Target, 1-acyl-sn-glycerol-3-phosphate acyltransferase from Brevibacterium (possibly one domain of it): MRAAFRRSIRLVHRPTVTGLENVPLTGPVIIASNHRSFVDSVYLSALSPRQVCFMAKEEYFTGKGPKGLASRTFFQAVGSFPVRRGSTADAVKALEDGEDILRQGKIFGIYPEGTRTRTGAIGTGKTGAAELAIRTGATIVPVGIMGTEDVMAVEQRFPRPATFTVRFGEPIPAPARQQPAGPQRRALTEQIMAAIAELVDDA
Starting binder, a 78-residue minibinder: SRRERKLREIRRLLRLLDRLMSVIDEIEEELEEERAAAAAAGDGDSDEEEEDDRELLAMMRLMTYELFVFAISSVLNQ

Co-folded model of the target and the binder:
């Protein structure tokens, strides 16, 4: 499925993709990206050298009726995981699920801002990516994605053939665990956010 | 001819795409009816669910579209 999507995306959108060599070919990787559009997870997964696992809302996997069936089929095929919204227990479960993916030697995708920024501004980052890197030793690859907001509005039946840009940045190795852990997570998060901002600003 | 066979296969794929998009349209209509019923019951908290549903349907349309572009491209490359 990824190869099919990648060919279609390259044909229709002709995206500018740089830095693919920065993604390790084996072992656990955290892709930390800004977020411009609901399409970003599809495009990052298709364009990455390896499959990228993203979290998806639990309701996409547990809903009833035709919506629930279609949603489960699509997100299971993409390899996304359910996560519940708005609860501390859900945040803990999301970290545990991400950790499990990384311990399997897979790529876990995360949006450190937690929300889409349609204005292009880079906000403050949440520490989840840093926490996972420290727990698992996974390499962090920062990613800048620009222009995907022009591909498809939620009310459109078909995407536009808009071009977009994806830049995979220099890998950030996981630091050795330190005490106290809070300042370490914050410092690494700031490094990740600065790297993402630089990748976006080069546009 | 080979060219005519390719064109027939592409037309078949385009008809299938239209049918799949119509199924998604039907799901959207069902969700609109559910939202209308919830609004009549005074559930003002449904705005976030409405946006989530719209994004889900849009993602399904995008993935369906991209799969069919691949399928058509494959026919053309035979």
């Amino acid at each position: 499925m990824r190869a099919a999507f990648r060919r279609s995306i390259r044909l229709v959108h002709r995206p500018t993709v740089t830095g693919l060599e920065n993604v390790p070919l084996t072992g656990p990787v955290i892709i930390a990206s800004n977020h411009r559009s609901f399409v970003d997870s599809v495009y990052l997964s298709a364009l990455s050298p390896r499959q990228v696992c993203f979290m998806a809302k639990e309701e996409y996997f547990t809903g009833k009726g035709p919506k629930g069936l279609a949603s489960r089929t699509f997100f299971q095929a993409v390899g996304s995981f359910p996560v519940r919204r708005g609860s501390t227990a859900d945040a803990v479960k999301a970290l545990e699920d991400g950790e499990d993916i990384l311990r399997q030697g897979k790529i876990f995708g995360i949006y450190p801002e937690g929300t889409r920024t349609r204005t292009g501004a880079i906000g403050t980052g949440k520490t989840g990516a840093a926490e996972l890197a420290i727990r698992t030793g996974a390499t962090i690859v920062p990613v800048g994605i620009m222009g995907t907001e022009d591909v498809m509005a939620v009310e459109q039946r078909f995407p536009r053939p808009a071009t977009f840009t994806v830049r995979f940045g220099e890998p950030i190795p996981a630091p050795a665990r330190q005490q106290p852990a809070g300042p370490q997570r914050r410092a690494l998060t700031e490094q990740i956010m600065a790297a993402i901002a630089e990748l976006v600003d080069d546009a | 001819s080979r060219r005519e066979r390719k064109l027939r296969e592409i037309r078949r794929l385009l008809r299938l795409l239209d049918r799949l998009m119509s199924v998604i349209d039907e799901i959207e209509e069902e969700l609109e009816e559910e939202r209308a019923a919830a609004a009549a019951a005074g559930d003002g908290d449904s705005d976030e669910e409405e946006e989530d549903d719209r994004e889900l349907l849009a993602m399904m349309r995008l993935m369906t579209y991209e799969l069919f572009v691949f399928a058509i491209s494959s026919v053309l490359n035979q």

The binder met the target through two helices. On the target, the site combined a greasy surface, including Phe5, Val39, Val42, Phe74 and Phe75, with basic residues at its edges: Lys57, Lys67, Arg116 and Arg157. In the starting design, helix 2 of the binder supplied most of the contacts. Its Leu56, Met59, Leu62 and Met63 faced the greasy surface, while Asp52 and Glu55 paired with Lys57 and Arg116. Helix 1 lay along one side, with Asp18 and Asp25 near Arg157.

No binding was measured here: both the structures and the rankings came out of a structure prediction model. Each mutant was compared with the parent, meaning the best design so far.

## Glu26Trp and Ser73Asp

The first mutant carried one swap on each helix, Glu26Trp on helix 1 and Ser73Asp near the end of helix 2. It ranked far higher than the starting design and became the parent. Glu26 had made no steady contact with the target, whereas Trp26 lay against Pro66. Ser73 had only grazed Leu11; Asp73 kept that neighbor and formed a salt bridge with the target's Arg7. A likely reason is that both new side chains found partners suited to them, but the swaps came together and their shares can't be separated.

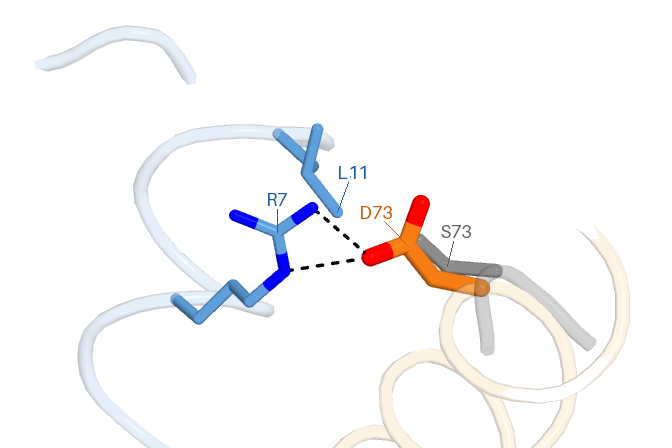
Ser73Asp beside the target's Arg7 and Leu11, with the old side chain in gray, the new one in orange and the target's residues in blue. These views use one predicted model apiece and draw its polar contacts as dashes; the text counts only contacts that most of the models share.

## Met59Ile and Met63Leu

Next, two methionines on helix 2 were exchanged for other greasy residues, Met59Ile and Met63Leu. This mutant ranked lower, so the parent stayed. Met59 had touched Phe38, Val42, Phe75 and Thr119 on the target, and Ile59 kept only Phe38. Met63 had reached Phe5, Val42, Phe74, Val78, Phe81 and Pro82; Leu63 kept only Phe5. Greasiness alone was apparently not enough, perhaps because the replacements lacked methionine's length.

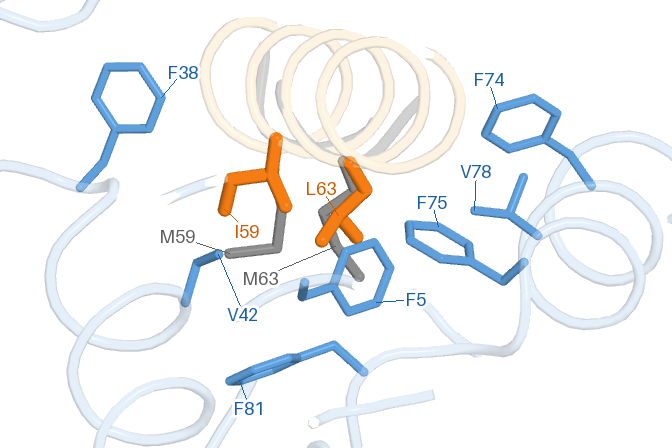
Met59Ile and Met63Leu, with the target's Phe5, Phe38, Val42, Phe74, Phe75, Val78 and Phe81.

## Tyr65Ile and Asn77Tyr

Tyr65Ile removed an aromatic ring from helix 2, and Asn77Tyr added one near the binder's end. The pair ranked lower than the parent, which was kept. Ile65 still touched the target's Phe158 and Pro159, as Tyr65 had. Asn77 had only brushed Arg7, and Tyr77 found no steady partner. Elsewhere, Leu17 and Met21 lost Phe158, and Asp18 lost its salt bridge with Arg157. The missing ring at position 65 may have weakened this corner, though the pairing leaves that open.

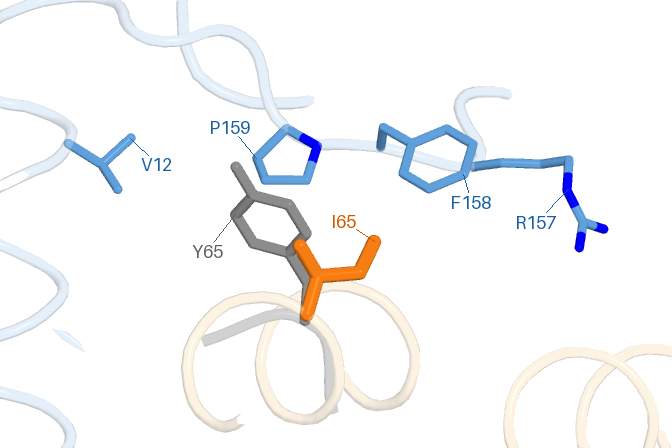
Tyr65Ile near the target's Val12, Arg157, Phe158 and Pro159.

## Glu55Asp and Leu57Glu

Here Glu55Asp shortened an acid, and Leu57Glu put a charge in place of a greasy side chain one position along. The mutant ranked far lower, and the parent was unchanged. In the parent, Glu55 lay against the target's Phe38 and Arg118, while Leu57 had no steady target contact. The model could not place this mutant on the target with confidence, so its new contacts can't be read and the cause remains unknown.

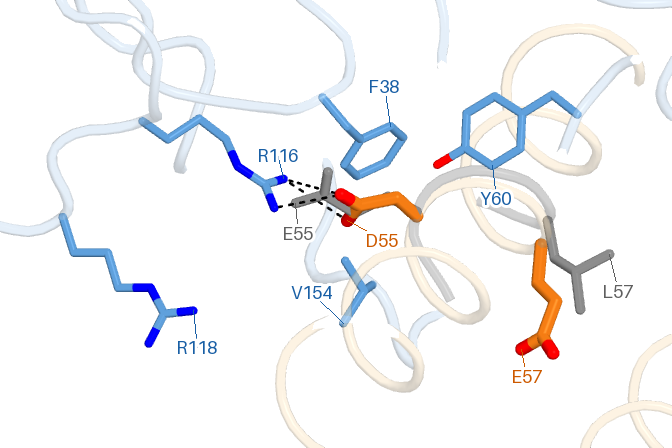
Glu55Asp and Leu57Glu, with the target's Phe38, Tyr60, Arg116, Arg118 and Val154.

## Leu56Glu and Val69Thr

Two greasy positions on helix 2 became more polar through Leu56Glu and Val69Thr. Far lower was the verdict, and the parent held its place. Leu56 had sat among the target's Tyr60, Lys67, Ser71 and Phe75. Glu56 stayed there, gaining a salt bridge with Lys67 and a hydrogen bond to Ser71. Thr69 touched Ser8 and Val12, just as Val69 had. The new polar bonds evidently didn't rescue the design; one plausible reason is the cost of placing a charge beside aromatic residues.

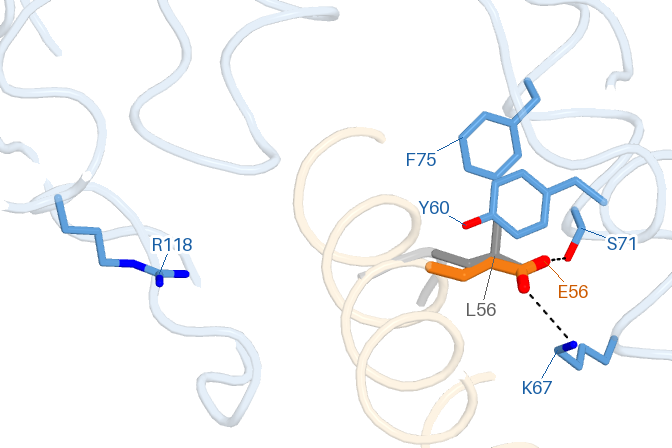
Leu56Glu among the target's Tyr60, Lys67, Ser71, Phe75 and Arg118.

## Trp26Met and Asp52His

This mutant changed Trp26, carried forward from the first mutant, to methionine, and also held Asp52His on helix 2. It ranked lower, leaving the parent in place. Met26 made no steady target contact, so the contact with Pro66 was gone. His52 still lay against the target's Lys57 but no longer formed the salt bridge that Asp52 had made. Loss of the acid's negative charge probably hurt beside a lysine, though the loss at position 26 may have counted too.

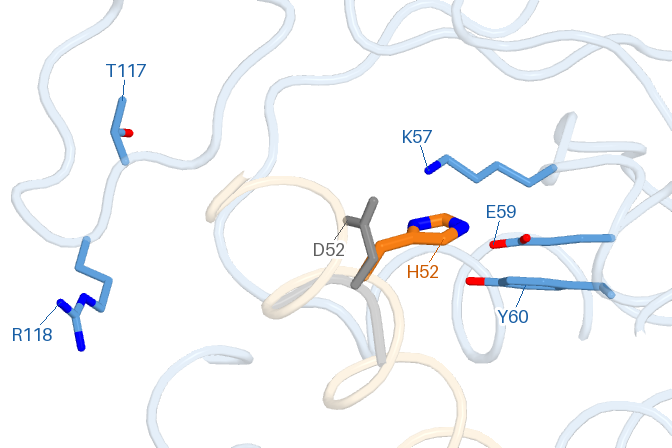
Asp52His, with the target's Lys57, Glu59, Tyr60, Thr117 and Arg118.

## Glu55Val and Leu56Gly

Neighboring positions on helix 2 were altered by Glu55Val and Leu56Gly. The result ranked lower, and the parent went forward again. Glu55 had contacted the target's Phe38 and Arg118; Val55 only grazed Phe38, Tyr60 and Val154. Leu56 had touched four target residues, while Gly56 barely met Tyr60 and Phe75. Glycine has no side chain to fill the space leucine had occupied, which probably contributed, but Glu55Val could have done harm as well.

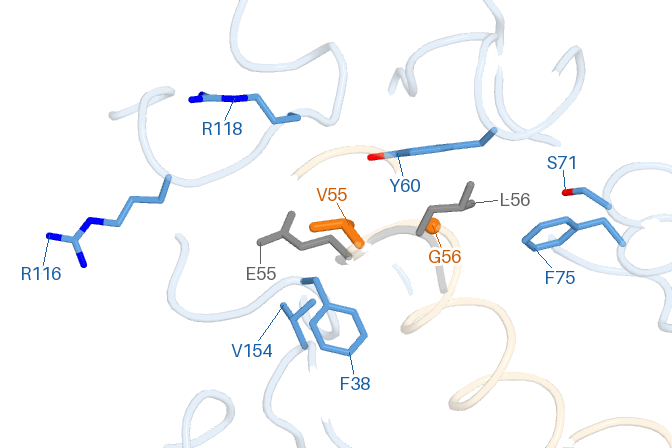
Glu55Val and Leu56Gly, with the target's Phe38, Tyr60, Ser71, Phe75, Arg116, Arg118 and Val154.

## Ile27His and Asp53Ala

Both swaps, Ile27His on helix 1 and Asp53Ala on helix 2, fell at positions facing the target's Lys67. The parent survived, since this mutant ranked lower. Ile27 had rested on Lys67, but His27 only skimmed it and Ala70. Asp53 had formed a salt bridge with Lys67, and Ala53 had nothing comparable. Trp26, Leu31 and Leu56 also lost contacts nearby. Alanine's lack of charge offers a simple partial explanation, with the share of Ile27His unresolved.

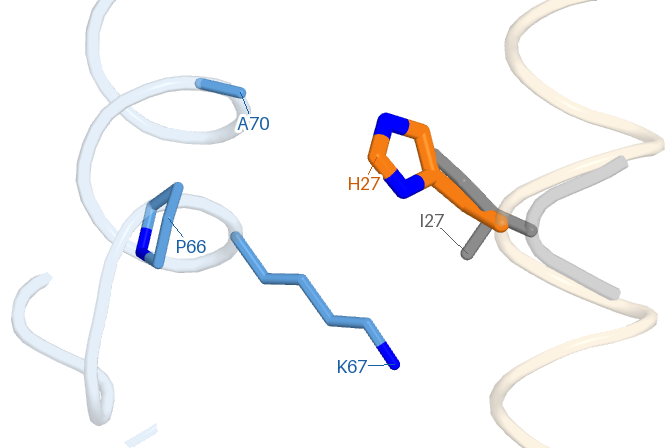
Ile27His beside the target's Pro66, Lys67 and Ala70.

## Arg54Lys and Met63Gly

Arg54Lys exchanged one basic residue for another, while Met63Gly removed a whole side chain from helix 2. Ranking far lower, the mutant did not replace the parent. Lys54 kept Arg54's contact with the target's Val154. At position 63, methionine's six target neighbors shrank to faint touches on Phe5 and Phe74. The likeliest reason is the empty space left by glycine in a greasy pocket, although this mutant alone didn't isolate it.

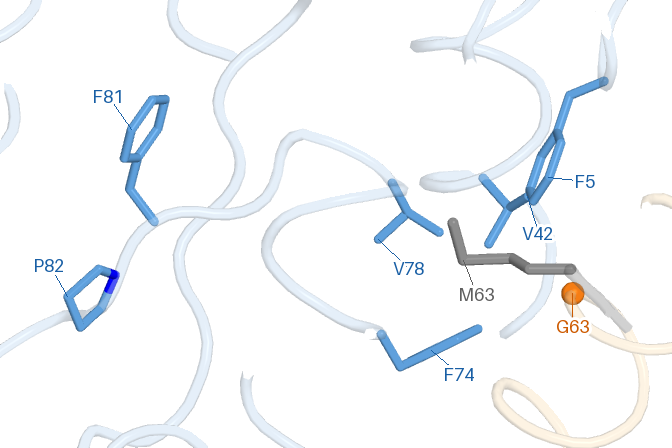
Met63Gly, with the target's Phe5, Val42, Phe74, Val78, Phe81 and Pro82.

## Leu56Met and Ala58Val

The next swaps, Leu56Met and Ala58Val, kept both positions greasy. Even so, the mutant ranked far lower, and the parent stood. Met56 touched the same four target residues as Leu56. Val58 kept Phe38 and Val154 and added Met152. Away from the swaps, Asp53 lost its salt bridge with Lys67, Met60 lost Ser71 and Leu62 lost Phe38. These contacts don't account for so large a drop, and neither swap can be singled out.

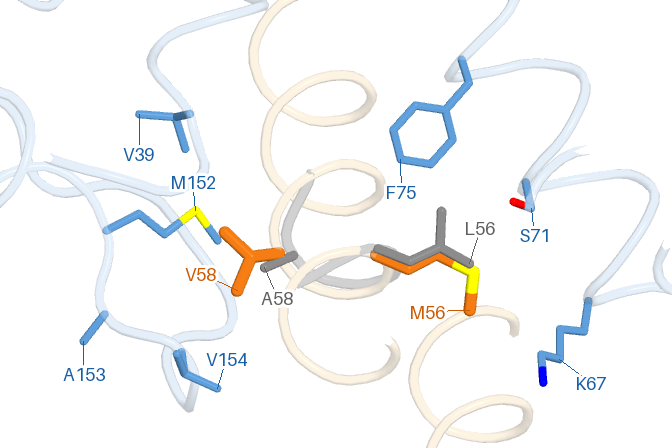
Leu56Met and Ala58Val, with the target's Val39, Lys67, Ser71, Phe75, Met152, Ala153 and Val154.

## Asp52Glu and Leu56Val

Asp52Glu lengthened an acid, and Leu56Val trimmed a greasy side chain. The pair ranked level with the parent, which was therefore kept. Glu52 preserved the salt bridge with the target's Lys57. Val56 held on to Tyr60 and Lys67 but gave up Ser71 and Phe75. Keeping the charge at 52 and a greasy side chain at 56 may explain why so little changed.

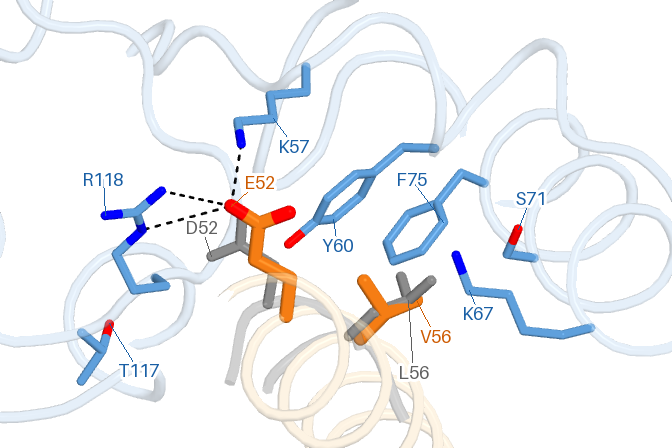
Asp52Glu and Leu56Val, with the target's Lys57, Tyr60, Lys67, Ser71, Phe75, Thr117 and Arg118.

## Asp52Glu and Met59Phe

Asp52Glu returned, this time beside Met59Phe. The mutant ranked far lower, and the parent remained. Met59 had contacted the target's Phe38, Val42, Phe75 and Thr119, but no trustworthy placement emerged for the mutant, so Phe59's contacts can't be judged. Because Asp52Glu had done no visible harm in the previous pair, suspicion falls on Met59Phe; a bulky, rigid ring may have fitted poorly there.

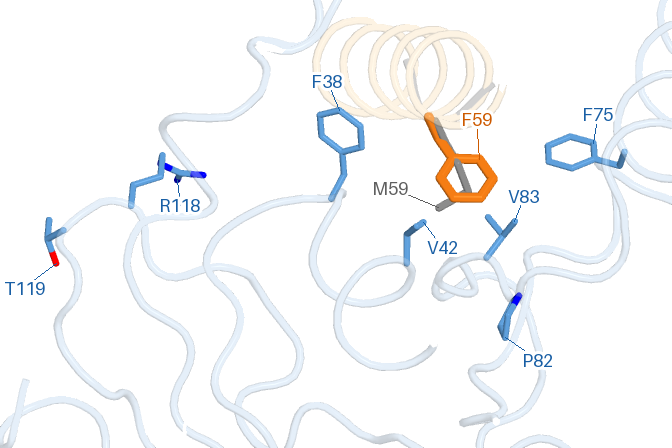
Met59Phe, with the target's Phe38, Val42, Phe75, Pro82, Val83, Arg118 and Thr119.

## Arg54Lys and Glu66Tyr

Arg54Lys also came back, now with Glu66Tyr in the middle of helix 2. This mutant ranked higher and became the new parent, carrying both swaps. Lys54 again rested on the target's Val154. Glu66 had touched Phe5 and hydrogen-bonded to Ser8, His13 and Tyr43. Tyr66 kept the side-chain bonds to His13 and Tyr43, and its backbone still bonded to Ser8, while the side chain now also lay against Ile9. A tyrosine can offer both a greasy ring and a polar hydroxyl, which probably suited this mixed patch. The unedited Glu48 and Asp52 also gained salt bridges with Arg116.

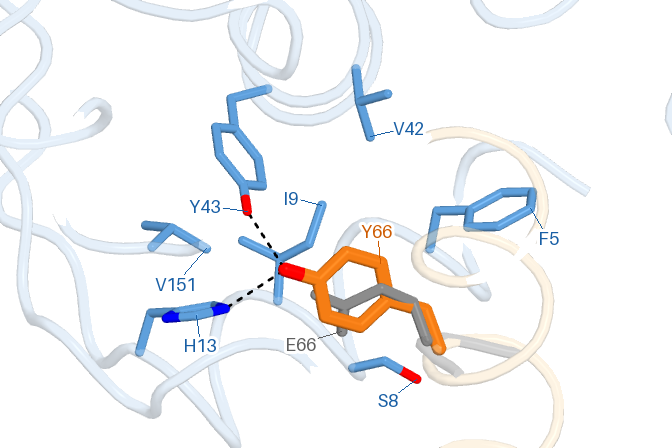
Glu66Tyr, with the target's Phe5, Ser8, Ile9, His13, Val42, Tyr43 and Val151.

## Arg61Met and Phe70Ile

From the new parent, Arg61Met removed a charge and Phe70Ile removed a ring, both on helix 2. The mutant ranked far lower and was set aside. Met61 still touched the target's Arg157, as Arg61 had. Ile70 kept Arg7 and the backbone hydrogen bond to Ser8 but lost Ala4. Phenylalanine's larger, aromatic side chain may have mattered, yet these small local changes don't fully explain the size of the fall.

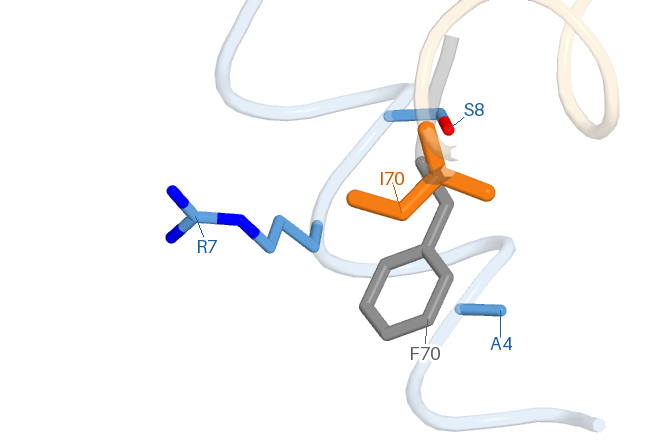
Phe70Ile, with the target's Ala4, Arg7 and Ser8.

## Glu48Asn and Leu62Ile

Glu48Asn took away an acid at the start of helix 2, and Leu62Ile reshaped a greasy side chain further along. The ranking came out about even, and the parent was retained. Asn48 lost the salt bridge with the target's Arg116 and found no steady contact. Ile62 kept all of Leu62's neighbors: Val39, Met152 and Pro159. Since isoleucine is as greasy as leucine and similar in size, its easy acceptance is unsurprising.

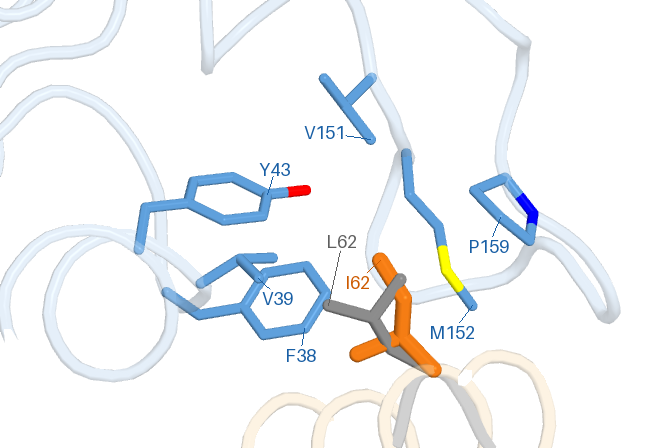
Leu62Ile, with the target's Phe38, Val39, Tyr43, Val151, Met152 and Pro159.

## The final design and what the target wants

The last parent was the overall best, ranking far higher than the starting design. It carried Glu26Trp, Arg54Lys, Glu66Tyr and Ser73Asp.

Final binder: SRRERKLREIRRLLRLLDRLMSVIDWIEEELEEERAAAAAAGDGDSDEEEEDDKELLAMMRLMTYYLFVFAIDSVLNQ

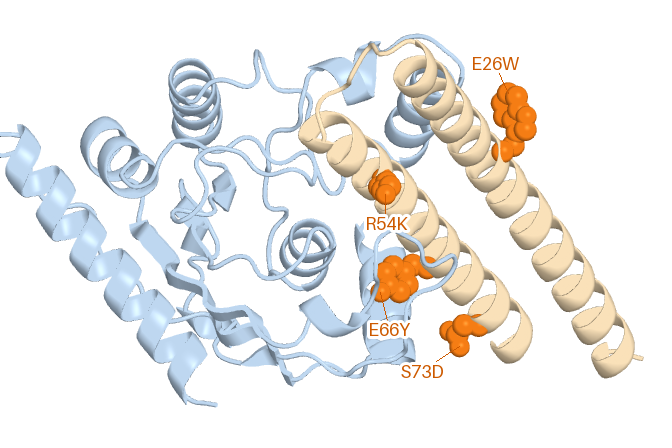
The whole final complex, with the target in pale blue, the binder in pale orange and the side chains that differ from the start as orange spheres.

The predictions favored a greasy stripe along helix 2 of the binder. At 59 and 63, methionine outdid every replacement tried, though always in pairs; glycine at 63 and phenylalanine at 59 looked especially risky. Position 56 favored a greasy side chain such as leucine or valine over glutamate or glycine, with methionine unresolved. Leucine or isoleucine served at 62. Aromatic residues were favored at 65 and 70, and tyrosine at 66, where greasy and polar target groups met.

Around that stripe, the predictions favored acids facing the target's basic residues: aspartate or glutamate at 52 for Lys57, aspartate at 53 for Lys67, and aspartate at 73 for Arg7. Not every salt bridge seemed essential, since losing the one at 48 made little difference alongside Leu62Ile. On helix 1, tryptophan at 26 and isoleucine at 27 were the better-supported choices, with their separate effects unproven. The main things to avoid were a charge placed in the greasy stripe, a side chain cut back to glycine, and the assumption that any greasy residue can replace another.